# A nanobody against a prenyltransferase alpha-alpha toroid domain

The target is a prenyltransferase alpha-alpha toroid domain-containing protein from Pentapetalae, possibly just one domain of it.

Target sequence: MPHLATTYAAVNSLITLGGQAALSSINRDKVYAFLQRMKDPSGCFRMHEKGELDVRACYTAISVASILNILDYQLVENVGNYIISCQTYEGGIAGEPGSEAHGGYTFCGLATMILINEAHRLDLPAVIVTLNSNRLVVL

Starting nanobody, numbered sequentially along the chain: EVQLVESGGGLVQAGGSLRLSCVASGITISDDKMAWYRQPPGNERDWVATIIGESTYYADSVKGRFTVSRDNAKNTLYLQMNSLEPEDTATYYCWDNRNRIWGQGTLVTVSS

Predicted structure:
Amino acid sequence: MPHLATTYAAVNSLITLGGQAALSSINRDKVYAFLQRMKDPSGCFRMHEKGELDVRACYTAISVASILNILDYQLVENVGNYIISCQTYEGGIAGEPGSEAHGGYTFCGLATMILINEAHRLDLPAVIVTLNSNRLVVL
Amino acid sequence: EVQLVESGGGLVQAGGSLRLSCVASGITISDDKMAWYRQPPGNERDWVATIIGESTYYADSVKGRFTVSRDNAKNTLYLQMNSLEPEDTATYYCWDNRNRIWGQGTLVTVSS
Repeated sequence: MPHLATTYAAVNSLITLGGQAALSSINRDKVYAFLQRMKDPSGCFRMHEKGELDVRACYTAISVASILNILDYQLVENVGNYIISCQTYEGGIAGEPGSEAHGGYTFCGLATMILINEAHRLDLPAVIVTLNSNRLVVL
Repeated sequence: EVQLVESGGGLVQAGGSLRLSCVASGITISDDKMAWYRQPPGNERDWVATIIGESTYYADSVKGRFTVSRDNAKNTLYLQMNSLEPEDTATYYCWDNRNRIWGQGTLVTVSS
């Protein structure tokens, strides 16, 4: 079964091993078609066919698309709205709207918003405070 | 200077309906993320619904019964609550994400 996590791992391994030359081995049209199938009208993605919607899936899909230079308006549609809907009033980002925020989801949500150039739509001061409190970023 | 003022709460019998209003001043809410939360007696504040532009999101416990909307001309956020149940009894709060402000709340009591 095709899965975003394994696709993401494969793309990152190819970058580590050989950059653009290694990436040329990837069928970008098939990857794009797969990402479209995982996309939900809400703006979120699922990790695999019949999987649940998850902010981590948003990050993996958008990261893969960005690395392969296949990111476009169709893939980005409503992604920002979905990520913002997952930000809790405390400032962290949950895996889905209304759930508890966690550092891993907060990283994925923030990174996604940066990749689609919509980070300014988040409450960034609150995201930073949440990351520091959860020891996700110790500096 | 930025204020959110909720209204429309009250006592209603189970199965009844109420419409809550949240009037914003000092900001324009037309594209901001806004949300409704509720705090049942003796419990923590729970998320109810969110609106971002035209997109709406709901807690599972209220899907199909509650509708969030806004009127840009009146700078007002609404929560239409139908088929109310005793478990919906709570103080309802309006939240504006951009300014990180709460209203004072409006009490909804649903009697059986």

All structures and binding effects here are computed rather than measured, and they may be mistaken.

## The loops around the target's Ser85 and Gln87

Round 1 pairs Y57R in CDR2 with N97W in CDR3, and the result is expected to be a much weaker binder than the starting design. Originally, Tyr57 lies against the target's Tyr82, Ser85 and Pro97, while Asn97 only grazes the target's Gln87. The variant has no reliable docking position, so neither replacement can be singled out. The starting design remains the reference.

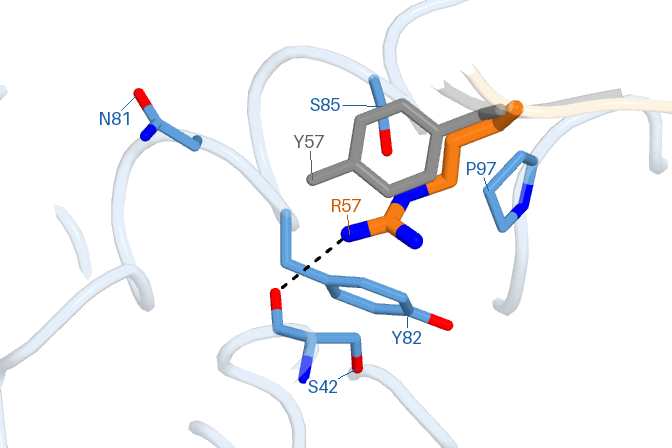
Y57R beside target Ser42, Asn81, Tyr82, Ser85 and Pro97, with the old side chain gray, the new one orange and target residues blue. Dashes in these pictures mark polar contacts in a single prediction; the text follows the consensus of the predictions, so the two can differ.

In round 2, N97Q alone is computed to be favorable. Glutamine keeps the amide and adds one methylene, and it packs against the target's Asp123, where asparagine made only a glancing contact with Gln87. The extra reach probably accounts for the gain. This becomes the reference.

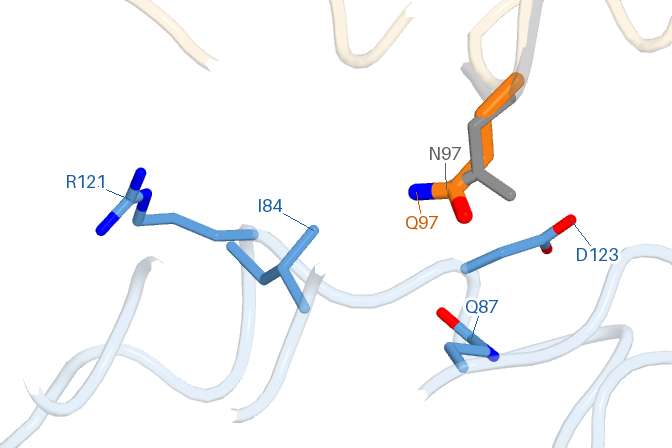
N97Q with target Ile84, Gln87, Arg121 and Asp123.

Round 3 combines K33N in CDR1 with E54D in CDR2, giving a design that is more likely to bind, by the model. Lys33 hydrogen-bonds to the target backbone at Ile84 and Gln87, whereas Asn33 keeps only the packing on Ile84. Position 54 has no lasting contact either way. Elsewhere in the binder, Gln97 gains a hydrogen bond to target Gln87, and Tyr57 loses touch with target Pro97. Shortening residue 33 may free Gln87 for a new partner, though the credit cannot be divided. Both replacements are carried forward.

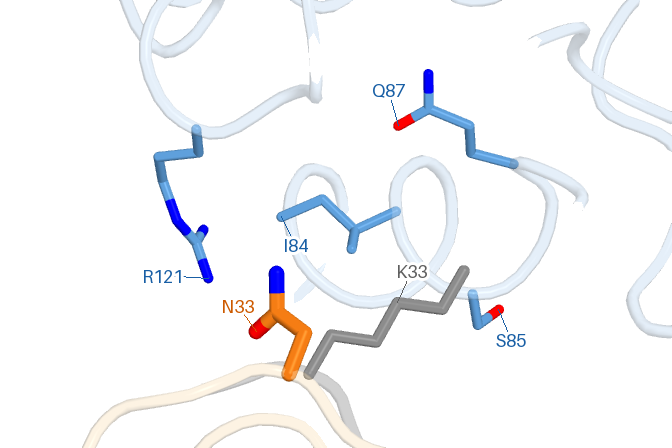
K33N with target Ile84, Ser85, Gln87 and Arg121.

Q97F, in round 4, is computed to be unfavorable. The glutamine bonds to the target's Gln87 and rests on Asp123, but the phenyl ring merely brushes those two, Thr88 and Tyr89. This polar spot seems to reward an amide of the right length over hydrophobic bulk, and Gln97 stays.

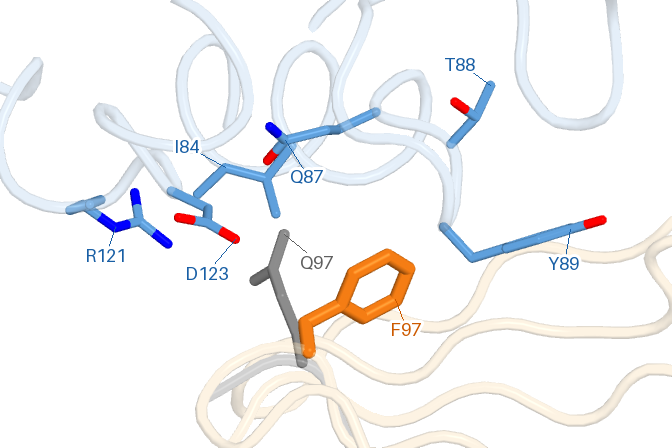
Q97F with target Ile84, Gln87, Thr88, Tyr89, Arg121 and Asp123.

## The helix face from Asn81 to Ser85

Round 5 makes Y57L, which leaves the nanobody far less likely to bind, by the model. In the current reference, Tyr57 packs on the target's Asn81, Tyr82 and Ser85 and hydrogen-bonds to the backbone of Ser42 and Tyr82. Leucine still touches Tyr82 and Ser85 but loses both bonds. Hydrophobic contact alone apparently cannot replace a ring with a polar tip.

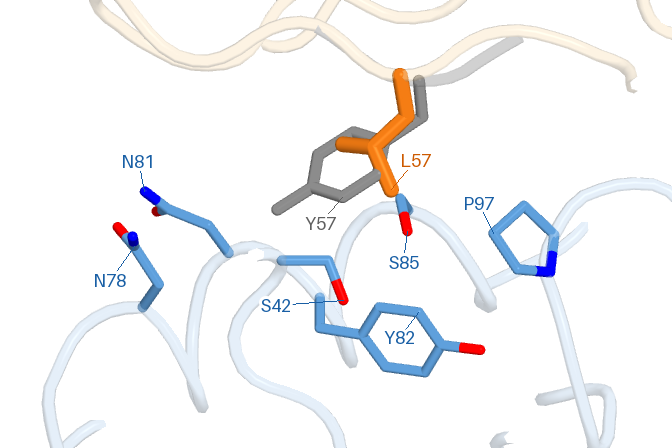
Y57L with target Ser42, Asn78, Asn81, Tyr82, Ser85 and Pro97.

With I52Y in CDR2 and W95L in CDR3, round 6 is expected to give a much weaker binder. Ile52 sits on the target helix at Asn81, Ile84 and Ser85, and Trp95 lies against target Tyr89. The variant cannot be placed with confidence. Crowding the helix and removing an aromatic partner of Tyr89 are both plausible causes, and neither replacement is kept.

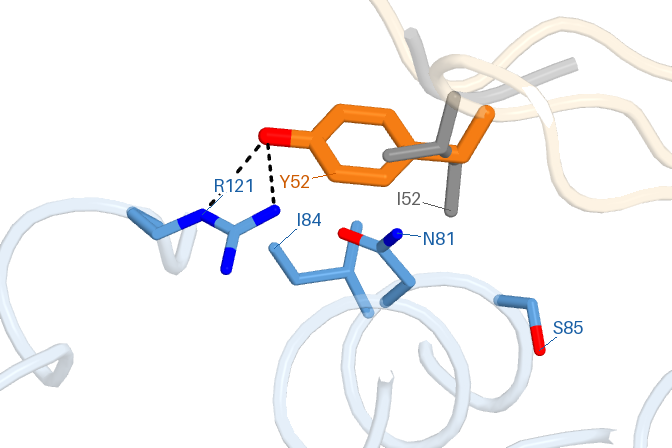
I52Y with target Asn81, Ile84, Ser85 and Arg121.

Round 7 brings N33A together with S55Y in CDR2, a pair computed to be unfavorable. Alanine scarcely reaches the target's Ile84, on which asparagine packed. Ser55 hydrogen-bonds to target Asn81, whereas tyrosine leaves that residue and leans on Asn78. The binder's Tyr57 also loses its bond to the Tyr82 backbone, and Arg100 takes over from Gln97 in packing on target Asp123. The lost hydrogen bonds along the helix are a likely cost, though the replacements are not separated. The reference stands.

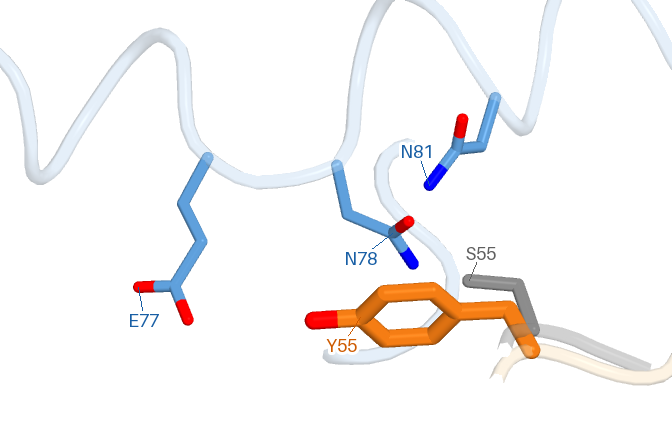
S55Y with target Glu77, Asn78 and Asn81.

N33Y on its own, in round 8, is expected to make a far weaker binder. Yet the tyrosine keeps the packing on target Ile84 and adds a hydrogen bond to the Gln87 backbone, so the contacts do not explain the result. A large ring may simply be hard to accommodate here. Asn33 is retained.

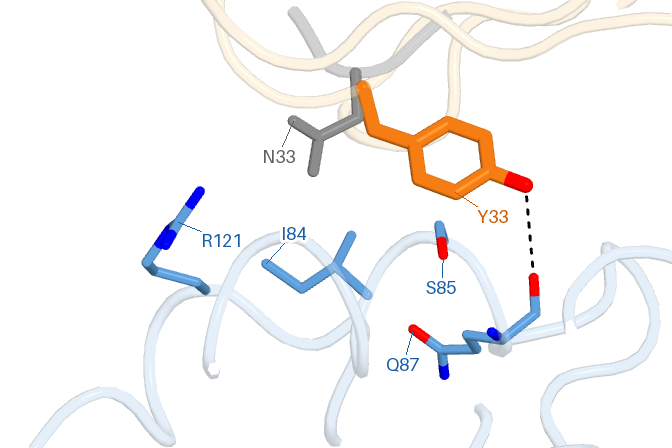
N33Y with target Ile84, Ser85, Gln87 and Arg121.

Round 9 applies Y57R alone, and it is computed to be strongly unfavorable. Arginine preserves the bond to the target's Ser42 backbone, packs on Tyr82 and Ser85, and adds a bond to Ser85. However, it gives up the Tyr82 backbone bond and the Asn81 contact, and the binder's Ser55 loses its own bond to Asn81. A flexible, charged chain probably cannot reproduce the fit of the rigid phenol, so Tyr57 stays.

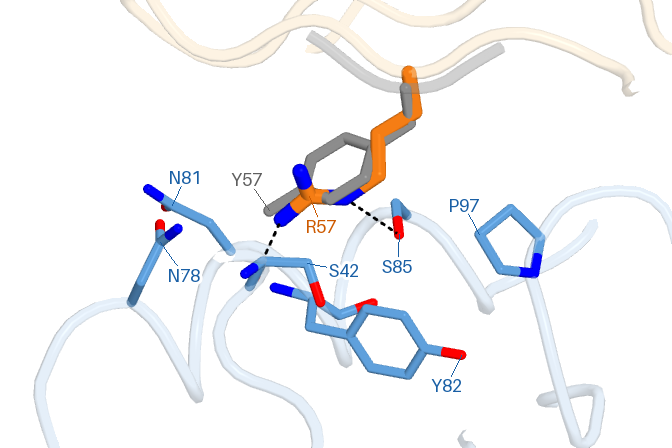
Y57R with target Ser42, Asn78, Asn81, Tyr82, Ser85 and Pro97.

## CDR3 beside the target's Tyr89 and Asp123

After R100F in round 10, the design is much less likely to bind, by the model. Arg100 forms a salt bridge with the target's Asp123, which phenylalanine cannot do, and no dependable complex emerges. That suggests the charge pair helps hold CDR3 in place. The reference keeps its arginine.

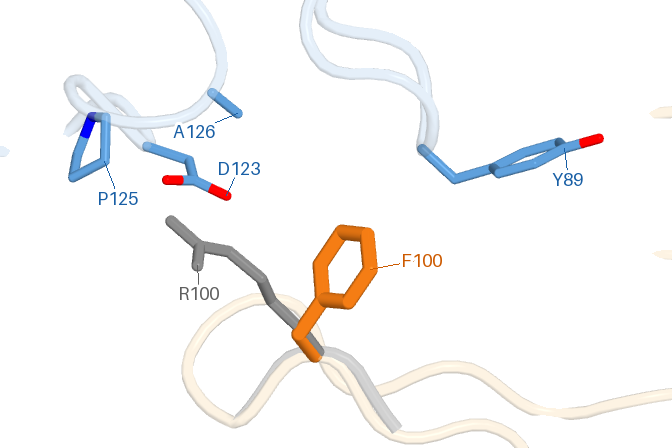
R100F, laid onto the earlier design's pose, with target Tyr89, Asp123, Pro125 and Ala126.

Round 11 joins W95A to R100M, and the computed effect is highly unfavorable. Alanine removes the indole that packs on target Tyr89, while methionine offers much of arginine's length without a charge for target Asp123. The binding position is again uncertain. Either loss could be responsible, and both replacements are dropped.

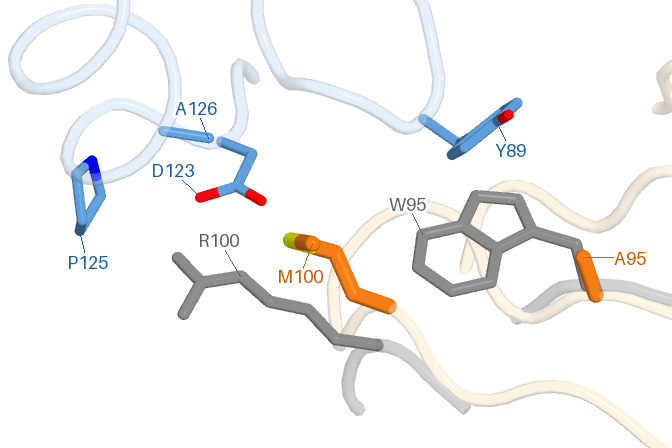
R100M and W95A, laid onto the earlier design's pose, with target Tyr89, Asp123, Pro125 and Ala126.

## The helix face and its flanks at Arg121 and Asp123

Round 12 combines N33G with I52V and is expected to yield a stronger binder. Glycine hardly touches the target's Ile84. Valine keeps isoleucine's packing on Asn81, Ile84 and Ser85, and its backbone now hydrogen-bonds to Asn81. The binder's Asp32 gains packing and a salt bridge with target Arg121, and its Thr50 meets target Ser85, although Gln97 comes off Asp123. Smaller side chains may let CDR1 and CDR2 settle closer to the target, but that inference applies only to the pair. This design is the new reference.

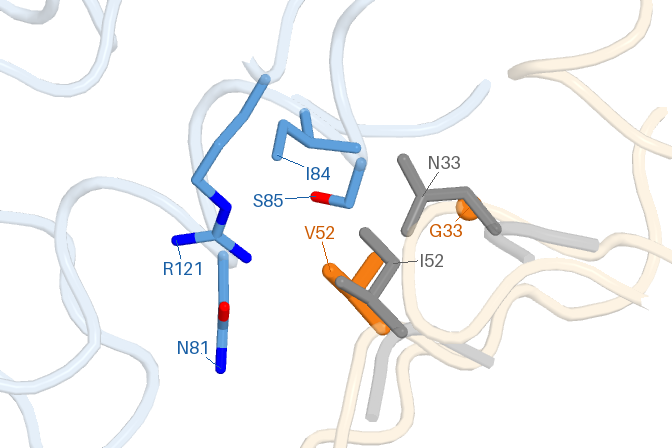
I52V and N33G with target Asn81, Ile84, Ser85 and Arg121.

In round 13, R100W makes the nanobody less likely to bind, by the model. Tryptophan spreads over the target's Gln87, Tyr89, Gly91, Asp123 and Ala126, a wider area than arginine covers, but the salt bridge to Asp123 is gone. As with phenylalanine, an aromatic surface does not seem to make up for the charge. Arg100 remains.

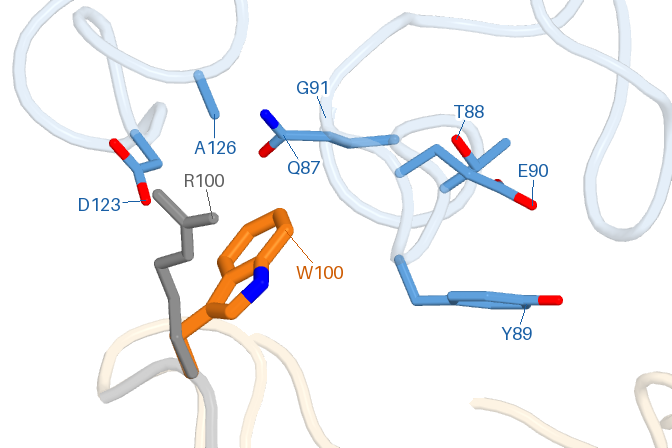
R100W with target Gln87, Thr88, Tyr89, Glu90, Gly91, Asp123 and Ala126.

S55M and Y57F, the replacements of round 14, are together computed to be unfavorable. Methionine trades the serine's bond to target Asn81 for packing on Ser42 and Asn78. Phenylalanine holds the ring against target Tyr82, Ser85 and Pro97, but loses the Asn81 contact and both backbone bonds. The binder's Val52 loses its bond to Asn81 too. Removing two hydroxyls appears to undo the polar network on this face, though their shares are unknown. The reference is unchanged.

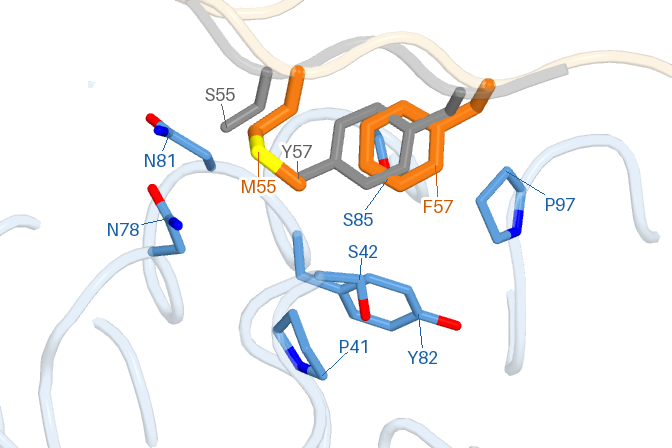
Y57F and S55M with target Pro41, Ser42, Asn78, Asn81, Tyr82, Ser85 and Pro97.

Round 15 pairs D32Y in CDR1 with Y57M, and a much weaker binder is expected. Tyr32 still packs on target Arg121 but cannot form the salt bridge. Met57 touches target Tyr82, Ser85 and Pro97 without tyrosine's backbone bonds, and the bond from Val52 to target Asn81 disappears again. Both replacements preserve some packing while sacrificing polar interactions, and either could account for the decline. Neither is kept.

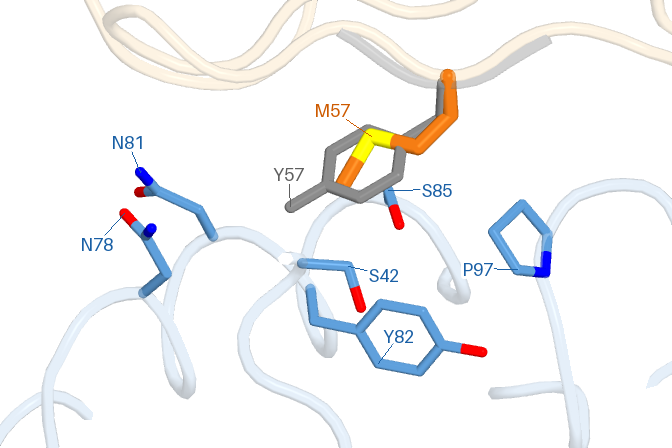
Y57M with target Ser42, Asn78, Asn81, Tyr82, Ser85 and Pro97.

## What this target wants from a binder

The best design is that of round 12, carrying K33G, I52V, E54D and N97Q relative to the start. Its interface is confidently modelled, and it is expected to be a much stronger binder than the starting nanobody.

Final sequence: EVQLVESGGGLVQAGGSLRLSCVASGITISDDGMAWYRQPPGNERDWVATIVGDSTYYADSVKGRFTVSRDNAKNTLYLQMNSLEPEDTATYYCWDQRNRIWGQGTLVTVSS

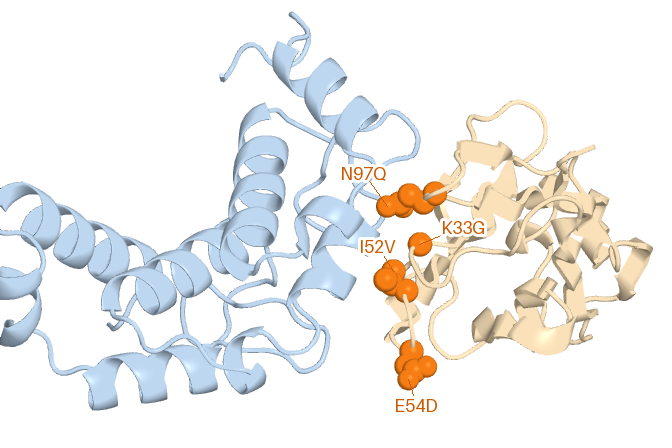
The whole final complex, with the target pale blue, the binder pale orange and the side chains that differ from the start as orange spheres.

Along the target helix from Asn81 to Ser85, the predictions favor compact, well-placed side chains. The binder's Tyr57 supplies a ring for packing and a hydroxyl for backbone bonds, and every variant that replaces it fares worse. Ser55 and the Val52 backbone bond to target Asn81, and Gly33 does well in combination with Val52. Nearby, Gln97 bonds to target Gln87 and the Ile84 backbone.

On the flank, the predictions favor complementary charges: Asp32 for the target's Arg121 and Arg100 for its Asp123, with the binder's Arg98 bonding to the target backbone at His120 and Leu122. Aromatic packing falls on the target's loops, where Tyr37, Trp95 and Trp102 gather around Tyr89, and Trp47 covers Pro97 and Gly98. Of those four binder residues only Trp95 is varied, and never alone.

The predictions argue against large rings at binder positions 33 and 97 and, less certainly, at 52 and 55. They also argue against giving up a hydrogen bond or salt bridge merely to gain hydrophobic contact.